# Fitting a nanobody to a bacterial transcriptional regulator

The nanobody covers a patch of a bacterial transcriptional regulator where helices, short strands and their connecting loops meet. The surface is rich in alanine, with larger nonpolar, polar and charged side chains scattered across it.

Target sequence: MELDDLRGHAESAAALLKSLANADRLLLLCQLMAGEKSVSELEALTGVRQPTLSQQLGVLRGEGLVATRRDGKWIYYSIASAEALAMLSALYALYCAPGKDEGGR

Starting nanobody: DVQLVESGGGLVQPGGSLRLSCAASGRTSNTFYMGWFRQAPGKEREFIGAILIKYGITYYALSEKGRFTISRDNSKNTLYLQMNSLRPEDTAVYYCAAKVVGDDGDTVTPYWGQGTLVTVSS

Predicted complex (target, then binder):
């Protein structure tokens, strides 16, 4: 692998890691791992309140990690990045597996 | 569009095993995710687990207790759910799902199979 290719890969990986380096965004993404959710469902499930909720969803959408589907006046979010899902699954295994979900919520 | 057809459901005794299949056809090239869900009578549809097509990485719902394994045949566009140590509570219609990213990269469209019934009873 040439150095220029490795540098490009490192930049892409660093951008993804920077996008994930926020507890509110991680909570939102974790809820979306099981499927799409509305803004009100995400607020109820994560406790992330407005205006932070909309701001963080906007960041995730602008970075291509989530996508939207409109149904009338409702907007549903879902994960759109295989790379983000792969990283989330690894984090889940590391932090949420130590008792096989014995105390998990 | 993607078409999904589940098979392998049926009647099984408690403690038994069953392997479900989901054959995918149509425009499958933009599918980044395939997964399994189930819906018991009177309950909301429940996520079981999924595989990320590009990476072959599987992940499962928090509530899953290690009795189910998801795999995919690389050559056949077929997703499997191996279910072991089945209990009456596993009785449900099992659905295969796929997610496709639109050409604009800004939309995700879910596709669903029609489901296959699994009944766990003596």
């Amino acid at each position: 692998m040439e150095l220029d290719d490795l540098r490009g890969h490192a930049e892409s990986a660093a951008a993804l890691l920077k996008s994930l380096a926020n507890a509110d965004r991680l909570l939102l993404l974790c809820q979306l791992m099981a499927g799409e959710k509305s803004v009100s469902e995400l607020e109820a499930l994560t406790g992330v309140r407005q205006p932070t909720l909309s701001q963080q969803l906007g960041v995730l959408r602008g970075e291509g990690l989530v996508a939207t589907r409109r149904d009338g006046k409702w907007i549903y979010y879902s994960i759109a990045s295989a790379e983000a899902l792969a990283m989330l699954s690894a984090l889940y295994a590391l932090y949420c597996a130590p008792g096989k979900d014995e105390g998990g919520r | 569009d993607v078409q999904l057809v589940e098979s392998g459901g049926g009647l099984v005794q408690p403690g038994g095993s069953l392997r479900l299949s989901c054959a995918a056809s149509g425009r499958t090239s933009n599918t980044f995710y395939m997964g399994w869900f189930r819906q018991a009578p009177g309950k909301e549809r429940e996520f079981i687990g999924a595989i990320l097509i590009k990476y072959g990485i599987t992940y499962y719902a928090l509530s899953e207790k290690g009795r189910f394994t998801i795999s995919r045949d690389n050559s056949k566009n077929t997703l499997y759910l191996q279910m072991n140590s089945l209990r009456p509570e596993d009785t449900a219609v099992y659905y295969c799902a796929a997610k496709v990213v639109g050409d604009d990269g800004d939309t995700v469209t879910p596709y669903w199979g029609q489901g296959t019934l699994v009944t766990v009873s003596s």

All structures and outcomes here are computed, with each change judged from a predicted interface and nothing measured. Residues are numbered sequentially along each chain, not by an antibody scheme. Every substitution is made in the binder, on the best design so far, called the template.

## Mutant 1

Binder Y59, in CDR2, hydrogen-bonds to the backbone of target M33 and lies against M33, L85 and S89. In CDR3, V108 touches target A67 and A80. What follows from Y to M at position 59 with V to D at position 108?

Result: Predicted affinity falls sharply, and no reliable binding arrangement emerges. Methionine lacks the hydroxyl and aspartate brings charge to a nonpolar spot, so either could be responsible.

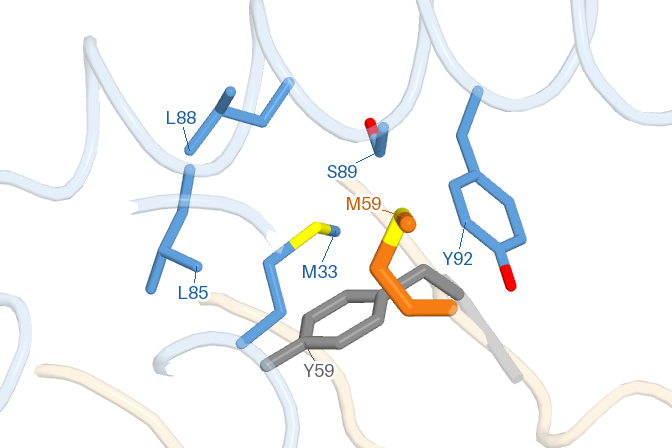
Y to M at position 59, overlaid on the template pose, with the old side chain gray, the new one orange and target residues including M33, L85 and S89 blue. Dashes in these pictures mark polar contacts in a single prediction; the text goes by what most predictions agree on, which may be fewer bonds.

## Mutant 2

Binder T107 grazes target A67, while V108 meets target A67 and A80. How do T to L at position 107 and V to Q at position 108 fare?

Result: There is a large decrease in predicted affinity, and the binder's placement becomes uncertain. Two bigger side chains may crowd CDR3 away from the target strand.

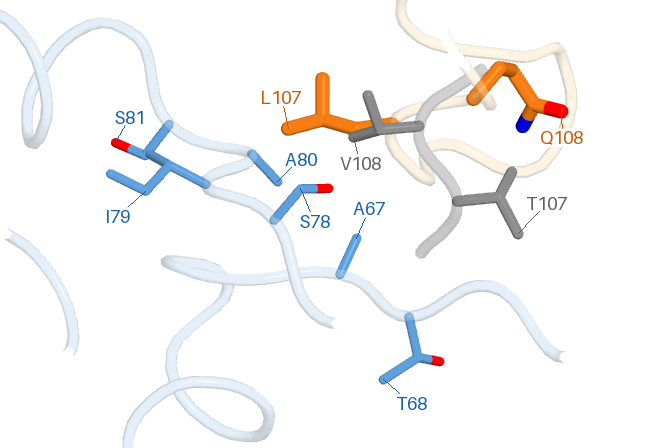
T to L at position 107 and V to Q at position 108, overlaid on the template pose near target A67, T68 and A80.

## Mutant 3

What does V to A at position 108 do alone, at that same contact with target A67 and A80?

Result: Predicted affinity rises greatly, and this mutant becomes the template. A108 gives up valine's packing and forms a backbone-to-backbone hydrogen bond with target T68. Binder F32 gains contact with target I79 and S81, and binder L52 with target A82. The smaller side chain probably lets the main chains approach and the whole binder settle closer.

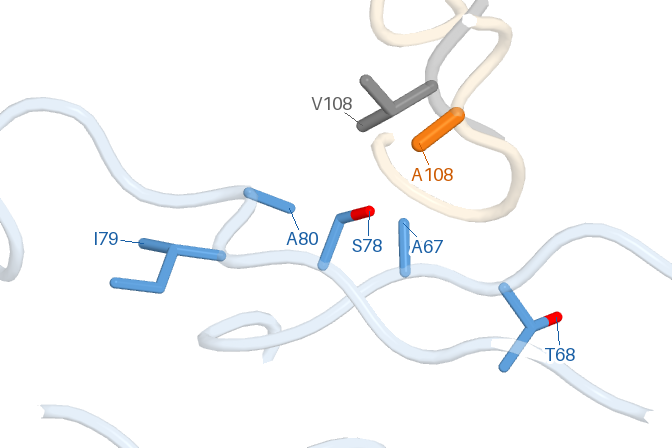
V to A at position 108, near target A67, T68 and A80.

## Mutant 4

Binder I57, in CDR2, rests on target A86, and P110, in CDR3, on target R69. What comes of I to V at position 57 with P to G at position 110?

Result: Predicted affinity decreases steeply. The binder shifts, V57 only brushes target A86 and S89, and G110 has no steady partner. Binder D106 and A108 lose their backbone bonds to target T68, and binder V101 leaves target A80. Glycine may loosen CDR3, though the shorter valine could also contribute.

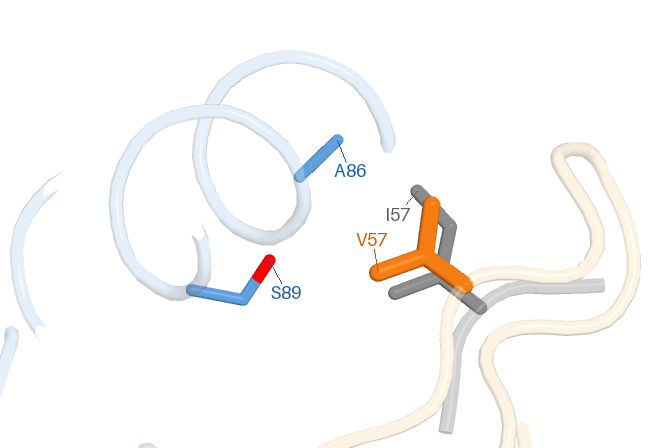
I to V at position 57, near target A86 and S89.

## Mutant 5

In CDR2, L52 lies against A82, L85 and A86 of a target helix. What is the effect of L to I at position 52?

Result: Predicted affinity is about unchanged, so the template keeps leucine. I52 touches the same residues, while binder K99 gains packing against target S78 and binder I57 loses target A86. Either isomer seems to suit this nonpolar patch.

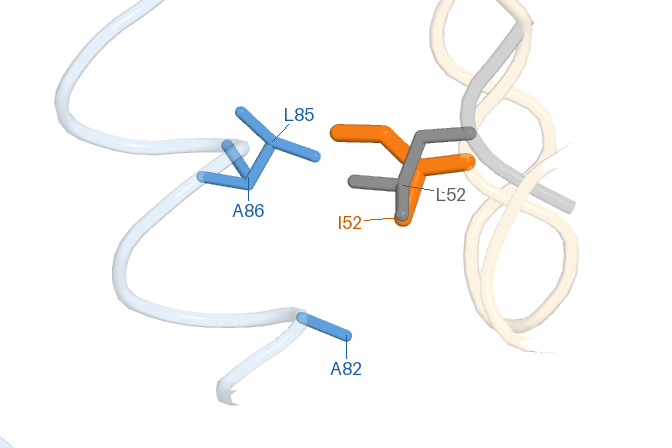
L to I at position 52, beside target A82, L85 and A86.

## Mutant 6

In the template, Y59 bonds to the backbone of target M33 and contacts M33 and L85. What happens with Y to A at position 59?

Result: Predicted affinity falls a long way, leaving no dependable model of the complex. A methyl group presumably replaces neither the ring's packing nor the hydroxyl's bond.

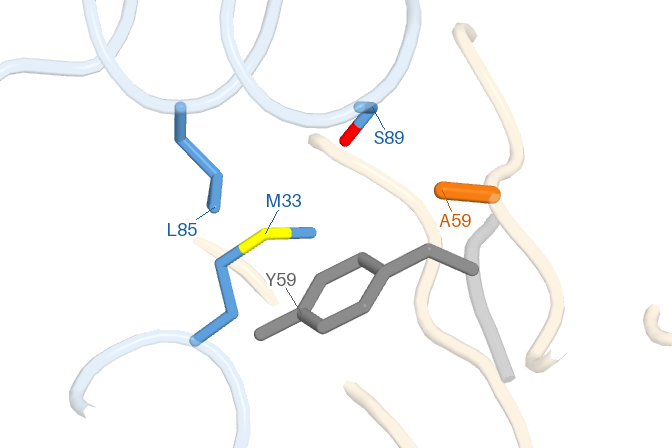
Y to A at position 59, near target M33, L85 and S89.

## Mutant 7

K54, in CDR2, touches target A82 and forms a salt bridge with target E83. How does K to Y at position 54 compare?

Result: The substitution greatly decreases predicted affinity, and the binder cannot be placed with confidence. The likely cause is that neutral tyrosine cannot form the salt bridge, although its bulk may matter too.

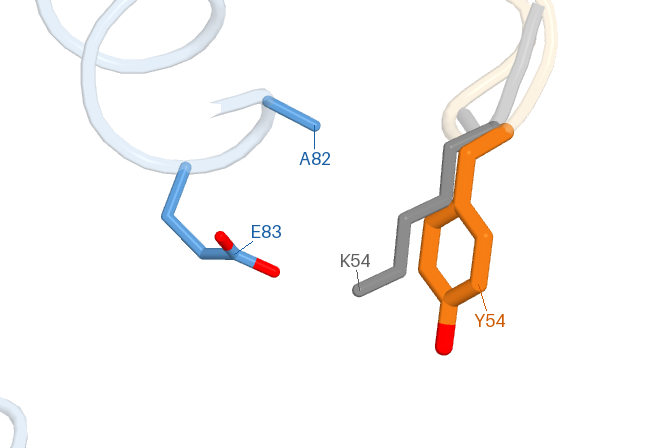
K to Y at position 54, overlaid on the template pose beside target A82 and E83.

## Mutant 8

Binder Y59 engages target M33 and L85, whereas T107 only skims target A67 and T68. What about Y to M at position 59 with T to H at position 107?

Result: Predicted affinity falls heavily, and the new contacts are uncertain. Losing tyrosine could be enough, judging by mutant 6, so histidine's own effect remains unknown.

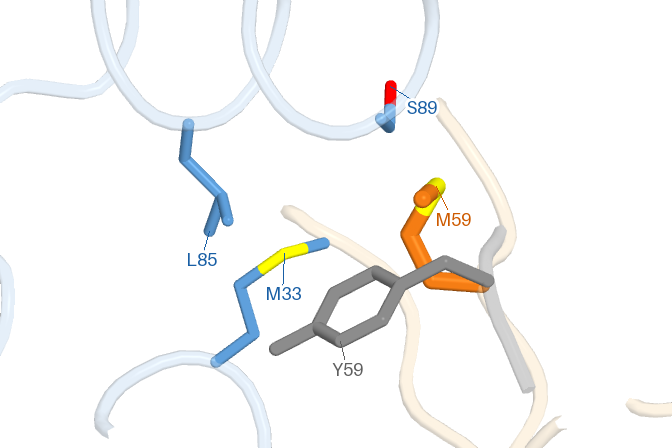
Y to M at position 59, overlaid on the template pose near target M33, L85 and S89.

## Mutant 9

Y55, in CDR2, lies over target A82 and E83 and hydrogen-bonds to E83. Binder P110 meets target R69. Where do Y to W at position 55 and P to D at position 110 lead?

Result: A steep fall in predicted affinity follows, with no trustworthy pose. Tryptophan may not reproduce tyrosine's bonding geometry, and aspartate may leave CDR3 less rigid. These effects cannot be separated.

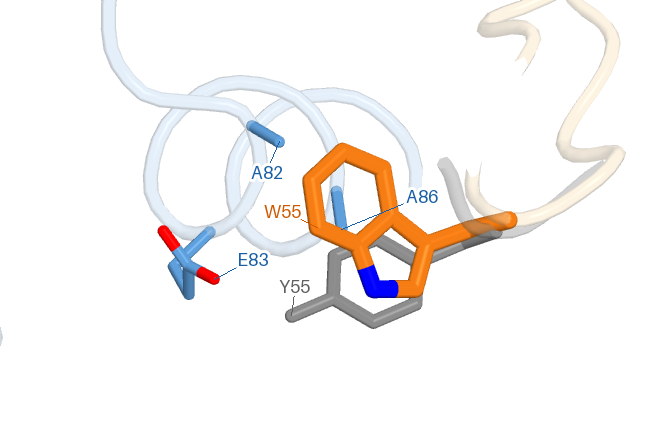
Y to W at position 55, overlaid on the template pose near target A82, E83 and A86.

## Mutant 10

F32, in CDR1, covers target I79 through A82 and L85, and binder L52 touches target A82, L85 and A86. What do F to P at position 32 and L to F at position 52 do together?

Result: Predicted affinity decreases sharply, and no convincing complex appears. Proline could distort CDR1, while phenylalanine could be too bulky against the helix.

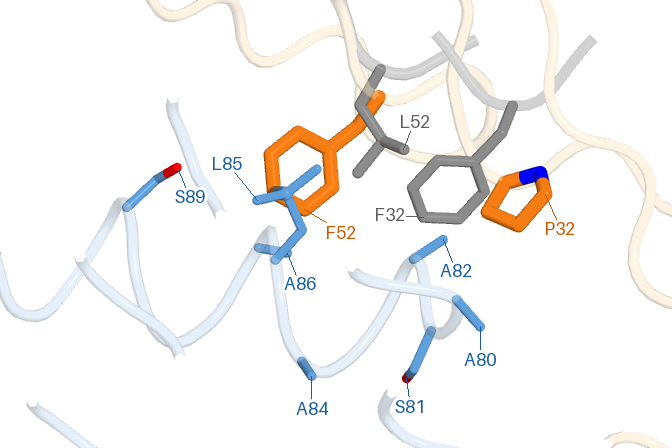
F to P at position 32 and L to F at position 52, near target A80, A82, L85 and A86.

## Mutant 11

Binder Y59 sets its ring against target M33 and L85 and bonds to the M33 backbone. How does Y to F at position 59 fare?

Result: Predicted affinity falls far below the template's. F59 still contacts both target residues, but the hydrogen bond is gone. Since only the hydroxyl differs, that bond appears to be a major part of tyrosine's contribution.

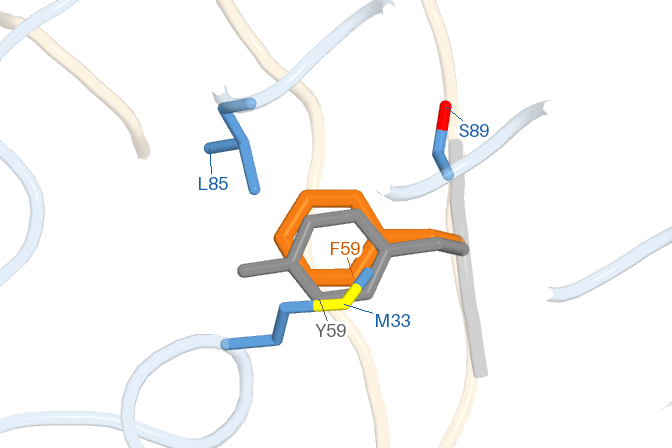
Y to F at position 59, beside target M33, L85 and S89.

## Mutant 12

K99, in CDR3, hydrogen-bonds to target S78. What follows from K to N at position 99?

Result: Predicted affinity holds roughly steady, and the template keeps lysine. N99 also bonds to target S78, while binder F37 picks up target A34 and binder P110 picks up target E36. A positive charge seems unnecessary here.

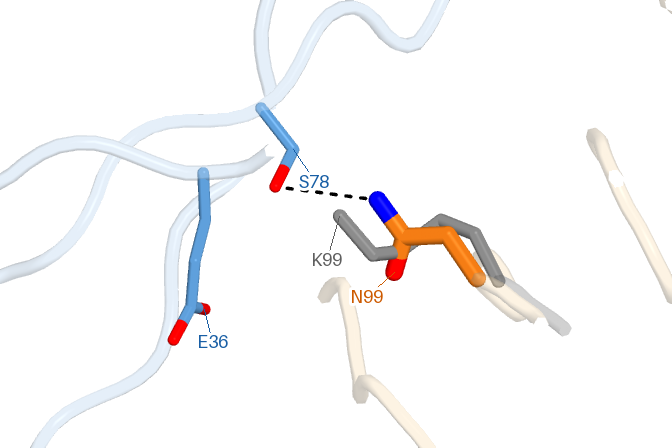
K to N at position 99, near target E36 and S78.

## Mutant 13

Binder Y55 contacts target A82 and bonds to E83, while G105, in CDR3, lightly touches target V66, A67 and A80. What comes of Y to Q at position 55 with G to H at position 105?

Result: The pair decreases predicted affinity severely and leaves the pose unresolved. Glutamine may miss the ring's packing, or histidine may not fit where glycine passes close to the target.

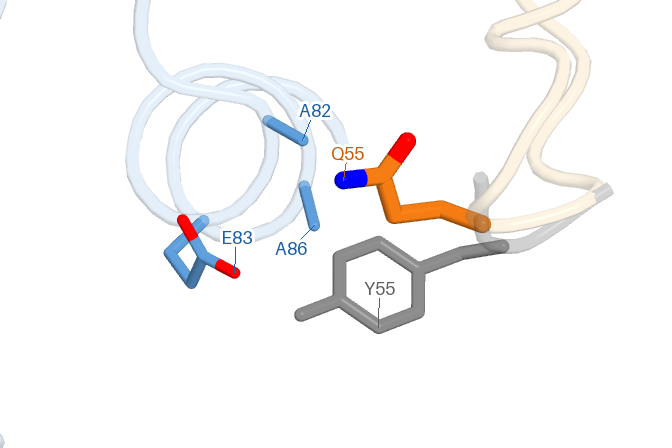
Y to Q at position 55, overlaid on the template pose near target A82, E83 and A86.

## Mutant 14

Binder F32 spans target I79 through A82 and L85, and A108 pairs its backbone with target T68. What happens with F to Q at position 32 and A to Q at position 108?

Result: Predicted affinity falls markedly, with no reliable structure to inspect. Glutamine may be too polar at position 32 or, as mutant 3 suggests, too large at position 108.

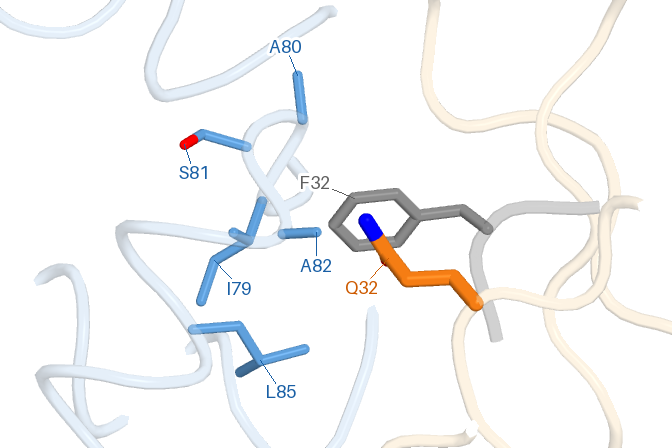
F to Q at position 32, near target I79, A80, A82 and L85.

## Mutant 15

Binder K54 leans on target A82 and pairs with target E83. What is the effect of K to E at position 54?

Result: Predicted affinity decreases greatly, and the binder has no well-defined position. Reversing the charge probably turns attraction to E83 into repulsion. Together with mutant 7, this points to the value of the salt bridge.

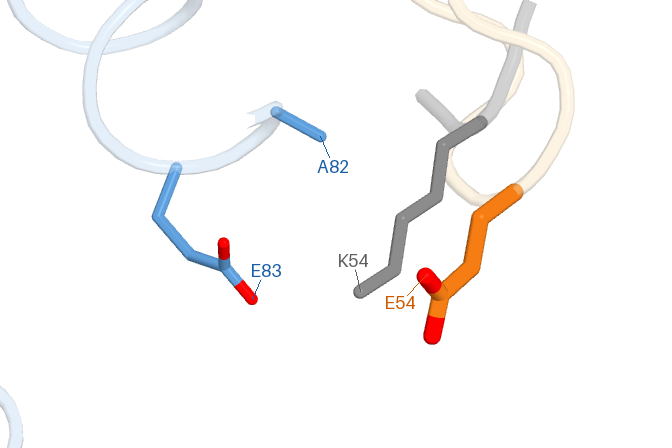
K to E at position 54, beside target A82 and E83.

## Mutant 16

Binder Y59 engages target M33 and L85, and K99 bonds to target S78. How do Y to L at position 59 and K to A at position 99 compare with the template?

Result: The fall in predicted affinity is large, and no pose is dependable. Neither new side chain can hydrogen-bond, though the other mutants at position 59 suggest that losing tyrosine could suffice.

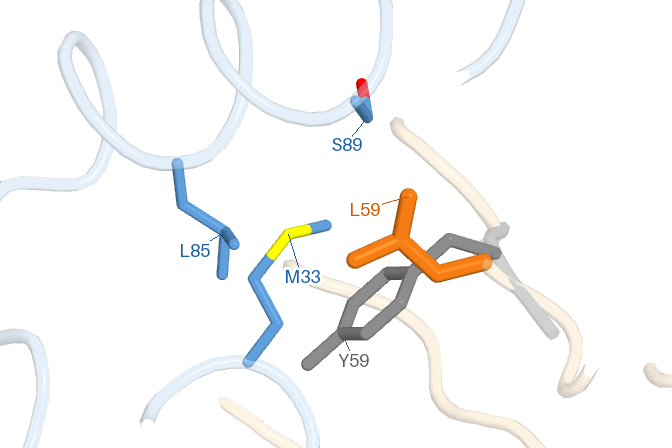
Y to L at position 59, overlaid on the template pose near target M33, L85 and S89.

## Mutant 17

Binder F32 covers target I79 through A82 and L85, while K99 bonds to target S78. What follows from F to L at position 32 with K to H at position 99?

Result: Predicted affinity increases, and both substitutions enter the template. Binder L32 keeps phenylalanine's partners except target S81. H99 retains the bond to target S78 and adds one to the backbone of target I79. Binder Y33 also gains target L85, and binder P110 gains target E36. The added bond may help while leucine preserves the nonpolar fit, but neither substitution is tested alone.

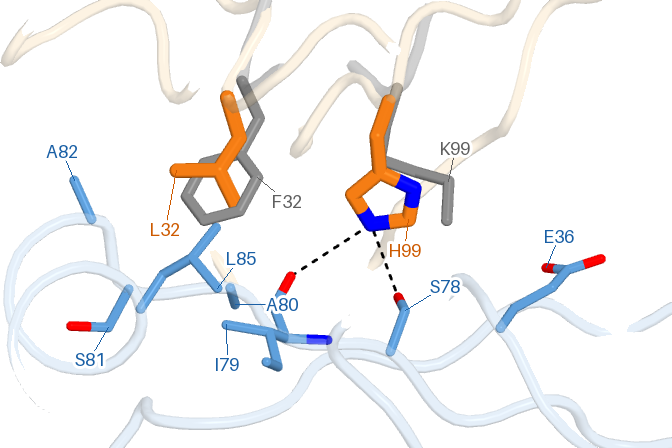
F to L at position 32 and K to H at position 99, near target E36, S78, I79, A82 and L85.

## What the target wants

The best design is mutant 17, with predicted affinity far above that of the start. It carries F to L at position 32, K to H at position 99 and V to A at position 108.

Final nanobody: DVQLVESGGGLVQPGGSLRLSCAASGRTSNTLYMGWFRQAPGKEREFIGAILIKYGITYYALSEKGRFTISRDNSKNTLYLQMNSLRPEDTAVYYCAAHVVGDDGDTATPYWGQGTLVTVSS

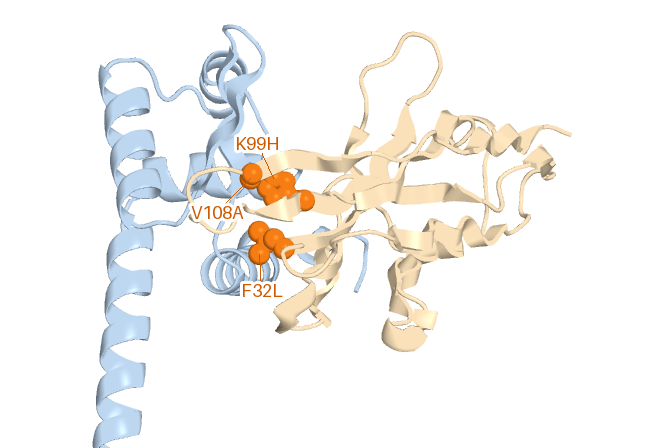
The final complex, with the target pale blue, the binder pale orange and the side chains that differ from the start as orange spheres.

In CDR2, the predictions favor tyrosine at position 59, whose hydroxyl reaches the backbone of target M33, and positively charged lysine at position 54, opposite target E83. Against the nonpolar face formed by target A82, L85 and A86, they accept leucine or isoleucine at position 52, with leucine or phenylalanine nearby at position 32.

In CDR3, they favor a small alanine at position 108, where the binder backbone pairs with target T68, and a side chain at position 99 that can hydrogen-bond to target S78. They also lean toward keeping binder Y55, I57, G105 and P110, although these are changed only in double mutants. They argue against removing the hydroxyl at position 59, neutralizing or reversing the charge at position 54, and adding bulk where CDR3 meets the target strand.